The target is an Rrf2 family transcriptional regulator from the Terrabacteria group.

Target sequence: MQYSIGVEYALHCLVYLIDIPPDAAIGIKELSTFQGISETYLSKVFGKLTKAGIVSSVPGVKGGYKLAKPPADISFWDVVEAVEGVAPIFQCKNIKNNSCLCQDEQFAATTRATPCVINLAMLEAEESMRNTLRSKSLNWLNEELNRVLPPKARQETREFFAGGN

Starting binder sequence: SEDEDLFYDALYQFFDWMAENVDDEELFDDEALFGDENIAAFADYYAEEYGPEKGARARELLREFFAQ

Predicted starting complex, target first:
Amino acid sequence: MQYSIGVEYALHCLVYLIDIPPDAAIGIKELSTFQGISETYLSKVFGKLTKAGIVSSVPGVKGGYKLAKPPADISFWDVVEAVEGVAPIFQCKNIKNNSCLCQDEQFAATTRATPCVINLAMLEAEESMRNTLRSKSLNWLNEELNRVLPPKARQETREFFAGGN
Amino acid sequence: SEDEDLFYDALYQFFDWMAENVDDEELFDDEALFGDENIAAFADYYAEEYGPEKGARARELLREFFAQ
Repeated sequence: MQYSIGVEYALHCLVYLIDIPPDAAIGIKELSTFQGISETYLSKVFGKLTKAGIVSSVPGVKGGYKLAKPPADISFWDVVEAVEGVAPIFQCKNIKNNSCLCQDEQFAATTRATPCVINLAMLEAEESMRNTLRSKSLNWLNEELNRVLPPKARQETREFFAGGN
Repeated sequence: SEDEDLFYDALYQFFDWMAENVDDEELFDDEALFGDENIAAFADYYAEEYGPEKGARARELLREFFAQ
């Protein structure tokens, strides 16, 4: 199982919405142009982000998107959940109940009553991965980008979106 | 162009409309979420505010856009 390209698109584009003026918004056309993403596909991603309450749309010809809540309150997991949903990676089929020994009623009853240890271990691993993503916010990402990117690159990005809207 | 202006206005309002009117169960079925049923329902909503001509045109433009 892998996350869709839509999660990567969302995280890259949501960063550009950090620190825009309160009365401003960034249009889907400008996001599509800057990042080189299909306008149709990006619109579908942002539709899901809007439904999940991660972004708000602003109507009108100078409309677009802005964050619906503070960057610190938007985790990487929130974005994955909005774009992909919450289906477990490991979907236990309880195949222990398919054992040929389950023709014996005593064995079958014991097997049904016993927790699936494999499923419990897999769920623990999955929750650990999800908790890692929950610990990464858009605020954390913005601060990391400020540390690793030249200030000129960050400024040119802001200027692109200020001039496009 | 006037069609481009209408399109983006309708597009952004469509997403607001979906947030209030589309069930969470549809969120992960792109065919249903961006399909004709939701677009037609939104276009009726849009027509109430902006008139039947703009509603019909918004429906056409959104259908064409999401069919790509």

All structures and outcomes described here come from computational prediction rather than measurement.

Benchmarked against the starting design, the F34->S variant ranks lower for predicted binding. F34, in the binder's second helix, rests against target K44, whereas serine only grazes it. Binder L33 moves into contact with K44, but binder Y8 and F15 lose some of their packing. An aromatic ring probably covers the lysine's hydrocarbon stem in a way that a small polar side chain cannot.

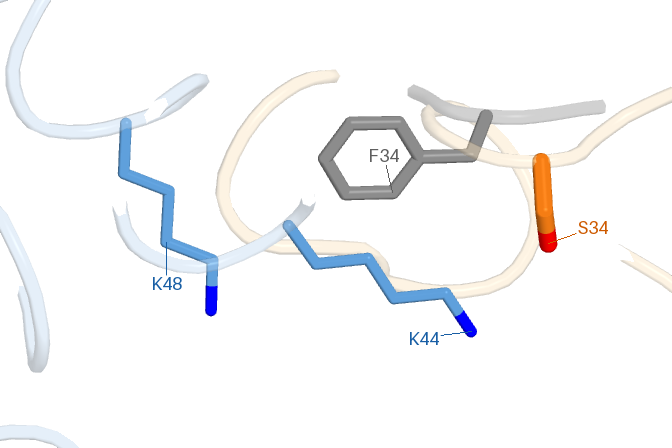
F34->S beside target K44 and K48, with the old side chain in gray, the new one in orange and target residues in blue. Here and below, any dashes link polar atoms that lie close in one sampled model; a bond that most other predictions lack is treated as absent in the text.

If Q13->S is engineered into the binder's first helix, the target is predicted to find it a much tighter partner. Both glutamine and serine lie against target P59. Binder Y12 gains contact with target V58, while binder D16 loses its hydrogen bond to target S57 and binder F15 leaves target Y65. The shorter side chain may let the helix settle more comfortably against the loop bearing P59. This variant becomes the current lead.

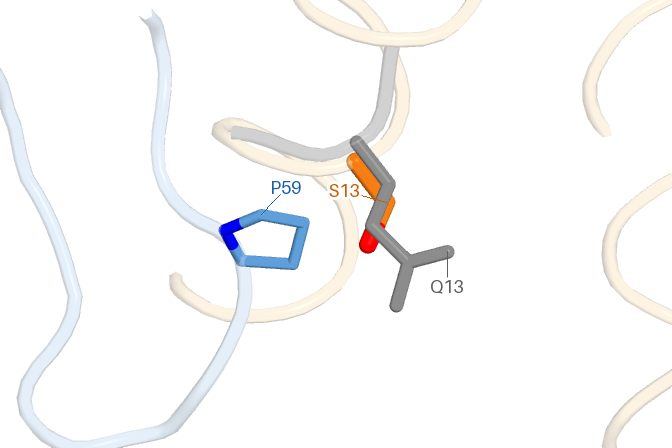
Q13->S beside target P59.

For the M18->L variant, also in the first helix, the prediction is much weaker binding than for the current lead. Neither side chain does more than brush target K51, so direct contacts do not explain the result. Elsewhere, binder Y12 loses packing against target I28, and binder S13 and L27 part from target P59 and K48, respectively. The branched leucine may alter how the helix sits within the binder.

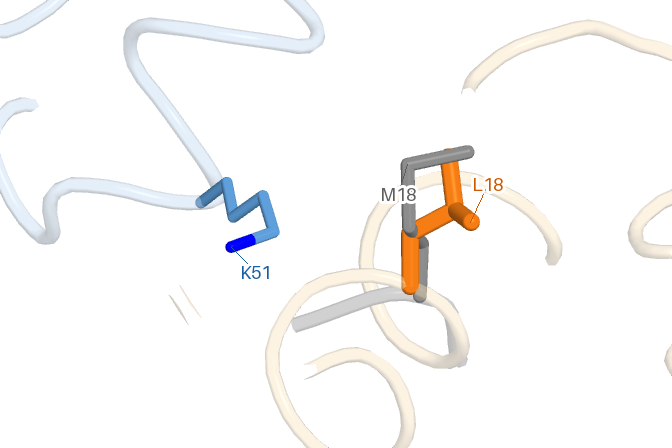
M18->L beside target K51.

The S13->Q/M18->Q variant looks, in the model, like a far worse binder than the current lead. Glutamine 13 still meets target P59, and glutamine 18 remains at the fringe of target K51. The hydrogen bond from binder D16 to target S57 returns, while binder L27 loses target K48. Undoing the earlier gain at position 13 could account for the decline, so the effect of glutamine 18 is unresolved.

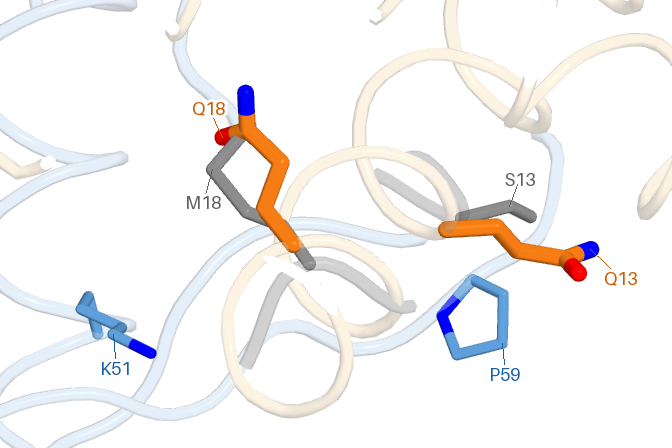
S13->Q/M18->Q with target K51 and P59.

Compared with the current lead, S13->V/F66->N ranks far lower for predicted binding. In the lead, S13 touches target P59 and F66, in the binder's fourth helix, lies against target K44. The variant yields no reliable bound arrangement, so its contacts cannot be read. A branched residue beside the proline and the loss of a ring beside the lysine are both plausible liabilities, but they cannot be separated here.

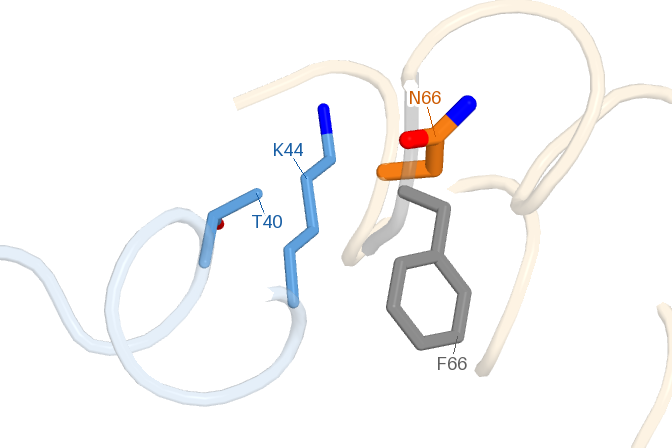
F66->N with target T40 and K44.

With S13->D/V22->M introduced, the binder is expected to be a much looser partner. Aspartate 13 scarcely reaches target P59. Methionine 22, in the loop after the first helix, keeps valine's backbone hydrogen bond to target K51 but loses its packing there, and binder D24 loses its salt bridge to the same lysine. Binder Y12 also shifts off target I28 and V58. Both mutated sites are disturbed, and either could be responsible.

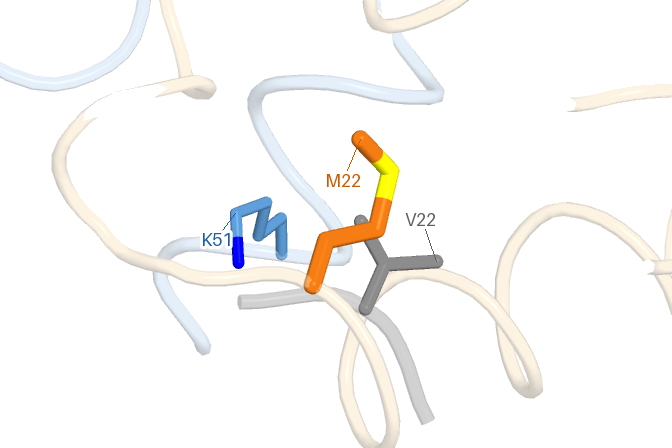
V22->M beside target K51.

The F34->Q variant is predicted to bind much more weakly than the current lead. Glutamine makes no lasting contact with the target, giving up the ring's packing on target K44. Binder Y8, Y12 and S13 also lose contacts along the first helix. Two polar replacements have now fared poorly at position 34, suggesting that its hydrophobic bulk helps to seat the binder as a whole.

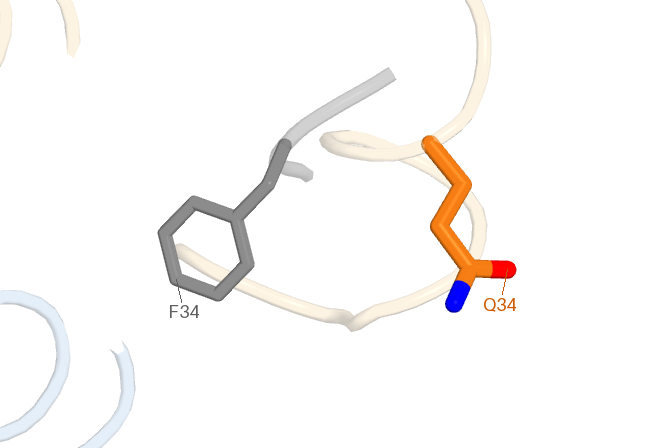
F34->Q, with the old binder laid onto the new pose and no target residue close enough to be drawn.

The D9->E/F28->V variant appears a worse binder than the current lead in the prediction. In the first helix, the longer glutamate still touches target G60 but loses aspartate's hydrogen bond to its backbone. In the binder's loop, valine 28 retains target E84 and G85, releases V83 and adds a backbone hydrogen bond to K48. The lost bond at G60 may matter, although neither mutation is tested alone.

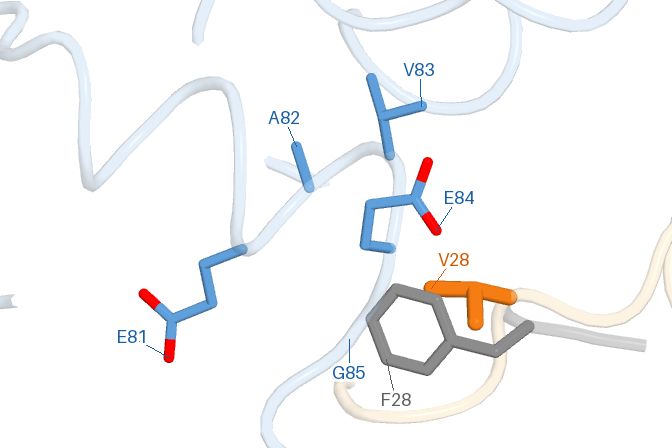
F28->V with target E81, A82, V83, E84 and G85.

Set against the current lead, S13->I ranks far lower for predicted binding. Isoleucine still contacts target P59, but binder D9 loses its hydrogen bond to the backbone of target G60, and binder Y12 trades packing on target I28 for S57 and P59. Every larger residue tried at position 13 has accompanied a worse result than serine, consistent with limited room beside this target loop.

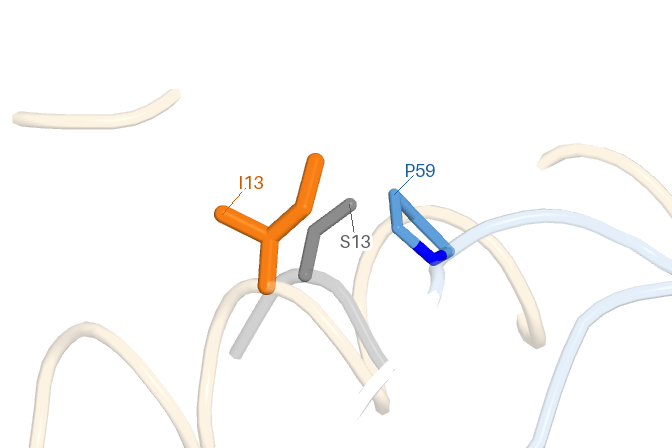
S13->I beside target P59.

If V22->S is built into the binder, the target is predicted to find it an essentially unchanged partner. Serine stays against target K51, though the backbone hydrogen bond disappears. Binder L33 picks up contact with K51, while binder L27 loses target K48. Neighboring residues may compensate for one another around these flexible lysines. The mutation is not carried forward.

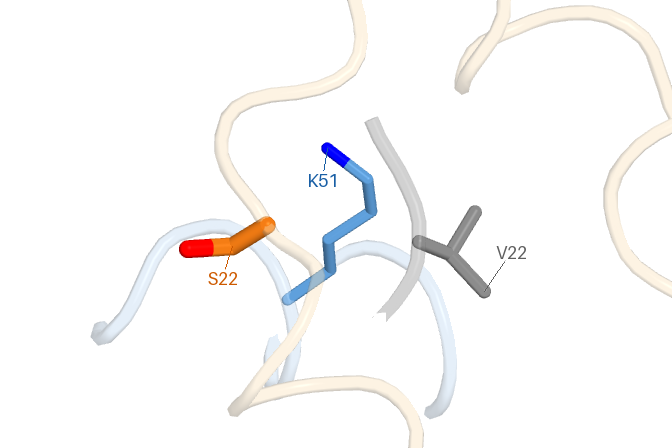
V22->S beside target K51, with the old binder laid onto the new pose.

For Y12->D/F34->Y, the computed outcome is far weaker binding than for the current lead. Binder Y12 normally nestles among target I28, V58, G63, G64 and Y65, hydrogen bonding to the backbone of I28 and, through its own backbone, to S57. Binder F34 covers target K44. No dependable pose emerges for the variant. A short, charged aspartate seems a poor substitute in so enclosed a site, but the added hydroxyl at position 34 may also contribute.

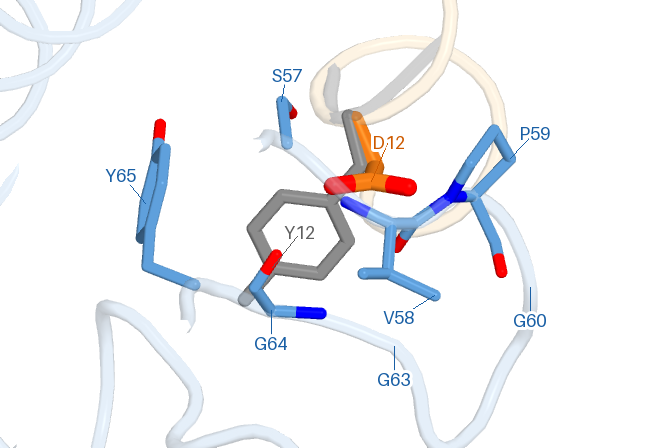
Y12->D with target S57, V58, P59, G60, G63, G64 and Y65, with the variant laid onto the earlier design's pose.

The Y12->F variant is modelled as a far worse binder than the current lead. Removing only the hydroxyl leaves a ring that touches target S57, G63 and Y65, but both hydrogen bonds are gone, along with packing on target I28, V58 and G64. Binder Y8 and D9 lose contacts as well. The hydroxyl's bond to the I28 backbone probably fixes the ring in place and, with it, this end of the helix.

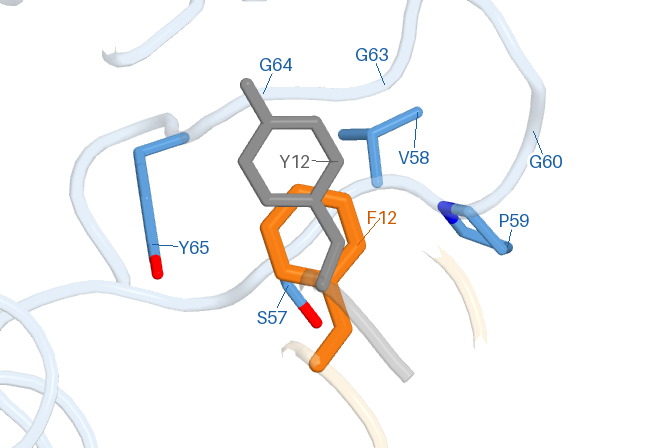
Y12->F with target S57, V58, P59, G60, G63, G64 and Y65.

Benchmarked against the current lead, D16->P ranks lower for predicted binding. Proline touches target S57 as aspartate does, but binder S13 leaves target P59, while binder M18 and A19 gain contacts with target G47 and K51, respectively. Proline lacks the amide hydrogen needed within a helix, so distortion of the first helix is a reasonable explanation.

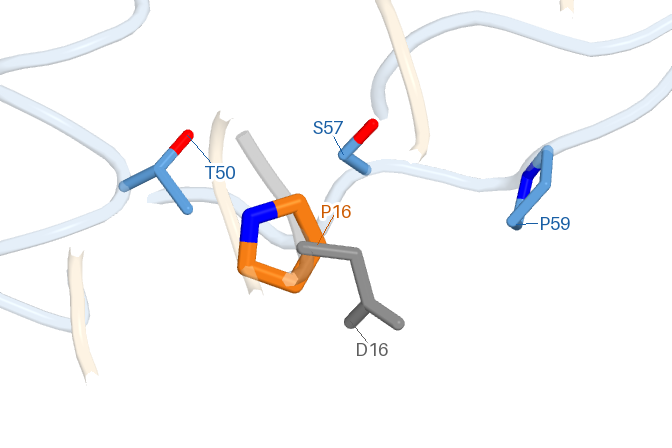
D16->P with target T50, S57 and P59.

If F15->D/D16->G is engineered into the first helix, the target is expected to find the binder a tighter partner. F15 lies across target S43, G47 and T50. Aspartate keeps only T50 of these, but packs against target Y65 and hydrogen bonds to it. Glycine 16 replaces packing on target S57 with a backbone hydrogen bond. These polar contacts may outweigh the lost aromatic surface, although neither mutation can be credited alone. Both join Q13->S in the current lead.

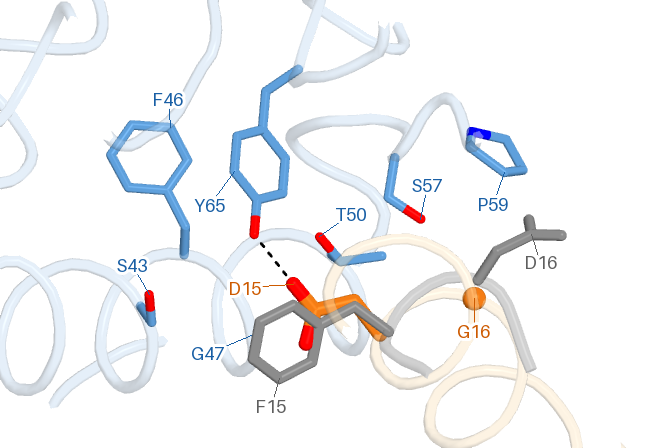
F15->D/D16->G with target S43, F46, G47, T50, S57, P59 and Y65.

The L27->E/F28->D variant is predicted to bind about as well as the current lead. In the binder's loop, L27 contacts target K48 and K51, and F28 contacts target V83, E84 and G85. Neither acidic replacement holds a persistent contact. This hydrophobic patch therefore seems to contribute little net benefit in this design, despite its extent. The current lead is retained.

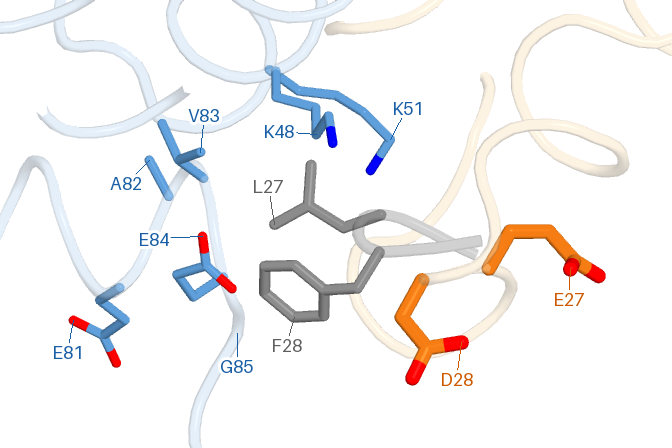
L27->E/F28->D with target K48, K51, E81, A82, V83, E84 and G85.

In the prediction, E37->A looks like neither a better nor a worse binder than the current lead. Position 37 lies in the binder's third helix, where neither glutamate nor alanine engages the target consistently. Its charge appears dispensable, and the mutation is not kept.

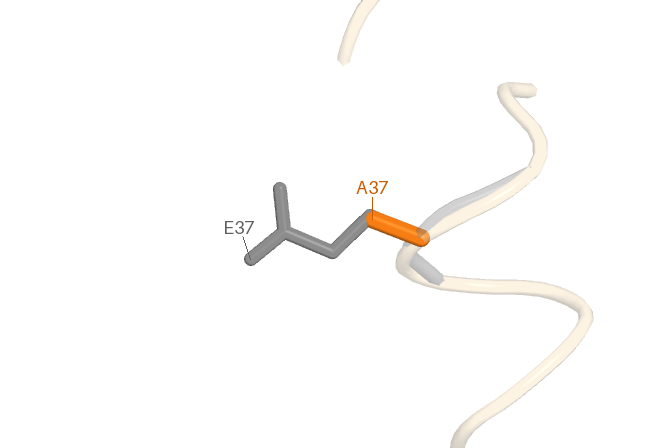
E37->A, with no target residue close enough to be drawn.

Measured only by computation against the current lead, E53->A ranks about equally for binding. This position in the binder's fourth helix has no stable contact with the target before or after mutation. Alanine suits a helix but offers the interface nothing new, and the current lead stands.

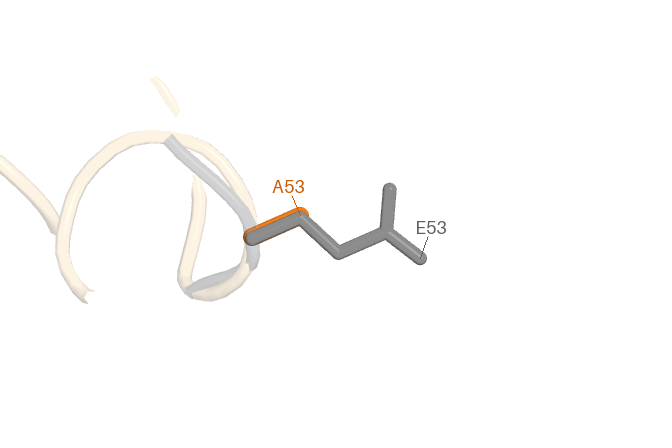
E53->A, with no target residue close enough to be drawn.

With L33->Y placed in its second helix, the binder is predicted to become a tighter partner. Leucine rests on target K51, whereas tyrosine only skims it, so any benefit is probably indirect. Binder A19 gains packing and a backbone hydrogen bond with K51, and binder D30 comes against target K44. Binder D15 loses target T50, binder G16 loses its bond to target S57, and binder V22 stops packing on K51. The larger ring may reposition its neighbors favorably, and it is carried into the current lead.

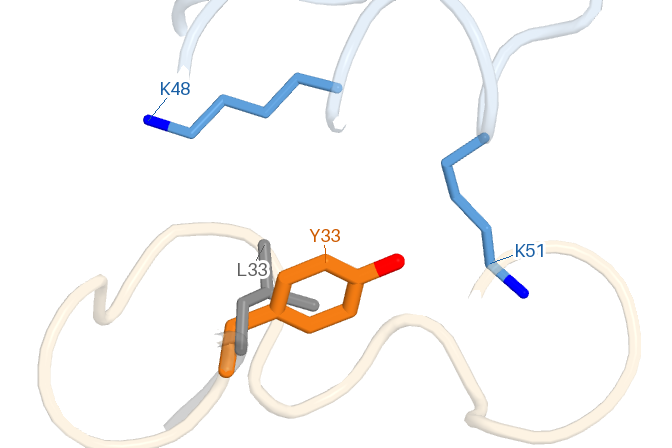
L33->Y with target K48 and K51.

The Y12->H variant is predicted to bind more weakly than the current lead. Histidine preserves the backbone hydrogen bond to target S57 and packing on target G64 and Y65, but loses the bond to the I28 backbone and packing on I28, V58, P59 and G63. Binder L11 takes over from binder Y8 against I28. Histidine is both aromatic and polar, yet apparently too short to span the site as tyrosine does.

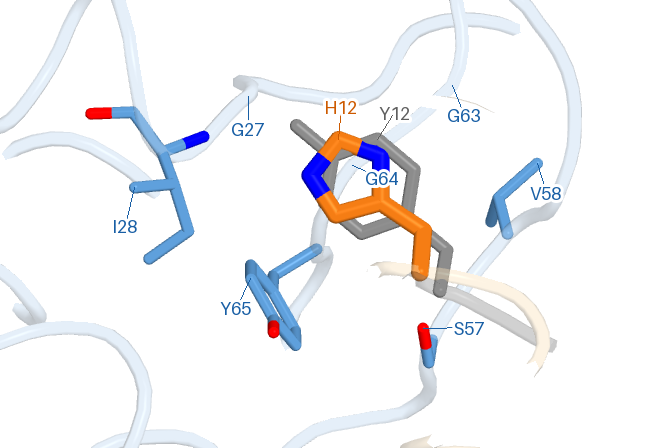
Y12->H with target G27, I28, S57, V58, G63, G64 and Y65.

The best design overall carries Q13->S/F15->D/D16->G/L33->Y. It is predicted to bind far better than the starting design, and its interface is modelled with confidence.

Final binder sequence: SEDEDLFYDALYSFDGWMAENVDDEELFDDEAYFGDENIAAFADYYAEEYGPEKGARARELLREFFAQ

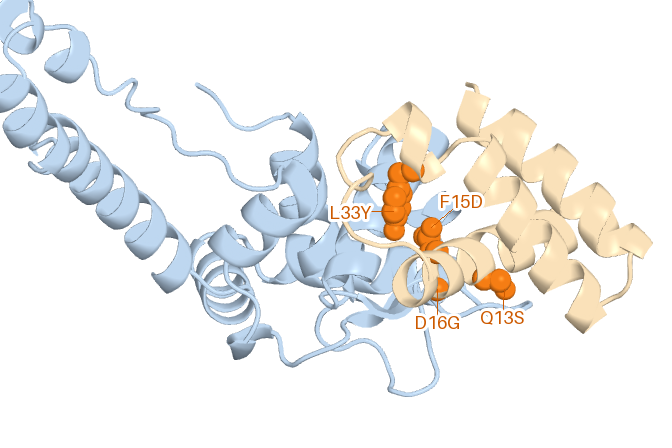
The whole final complex, with the target in pale blue, the binder in pale orange and side chains that differ from the start as orange spheres.

The predictions favor a binder whose first helix fits closely against target I28 and the stretch from S57 to Y65. Binder position 12 calls for tyrosine, which combines broad ring packing with a hydroxyl that reaches the I28 backbone. Position 13 favors a small serine near target P59. Aspartate 15, bonded to target Y65, and glycine 16 are favored as a pair. Aspartate 9 bonds to the backbone of target G60, though its value is not isolated.

Along the target helix bearing K44, K48 and K51, the predictions favor phenylalanine at binder position 34 against K44 and tyrosine at position 33, which seems to act through its neighbors. Methionine is preferred to leucine at position 18, for reasons the contacts leave unclear. Binder F66 also covers K44 but is never changed alone. The salt bridges from binder E4 and D30 to target K29 and K48, and the contacts of binder Y8 and F65 around target E39, remain untested by mutation.

The changes to avoid, on these predictions, are replacing the tyrosine at binder position 12, enlarging position 13, placing proline at 16 and putting a nonaromatic polar residue at 34. Serine at 22, the acidic pair at 27 and 28, and alanine at 37 or 53 are tolerated but bring no predicted gain.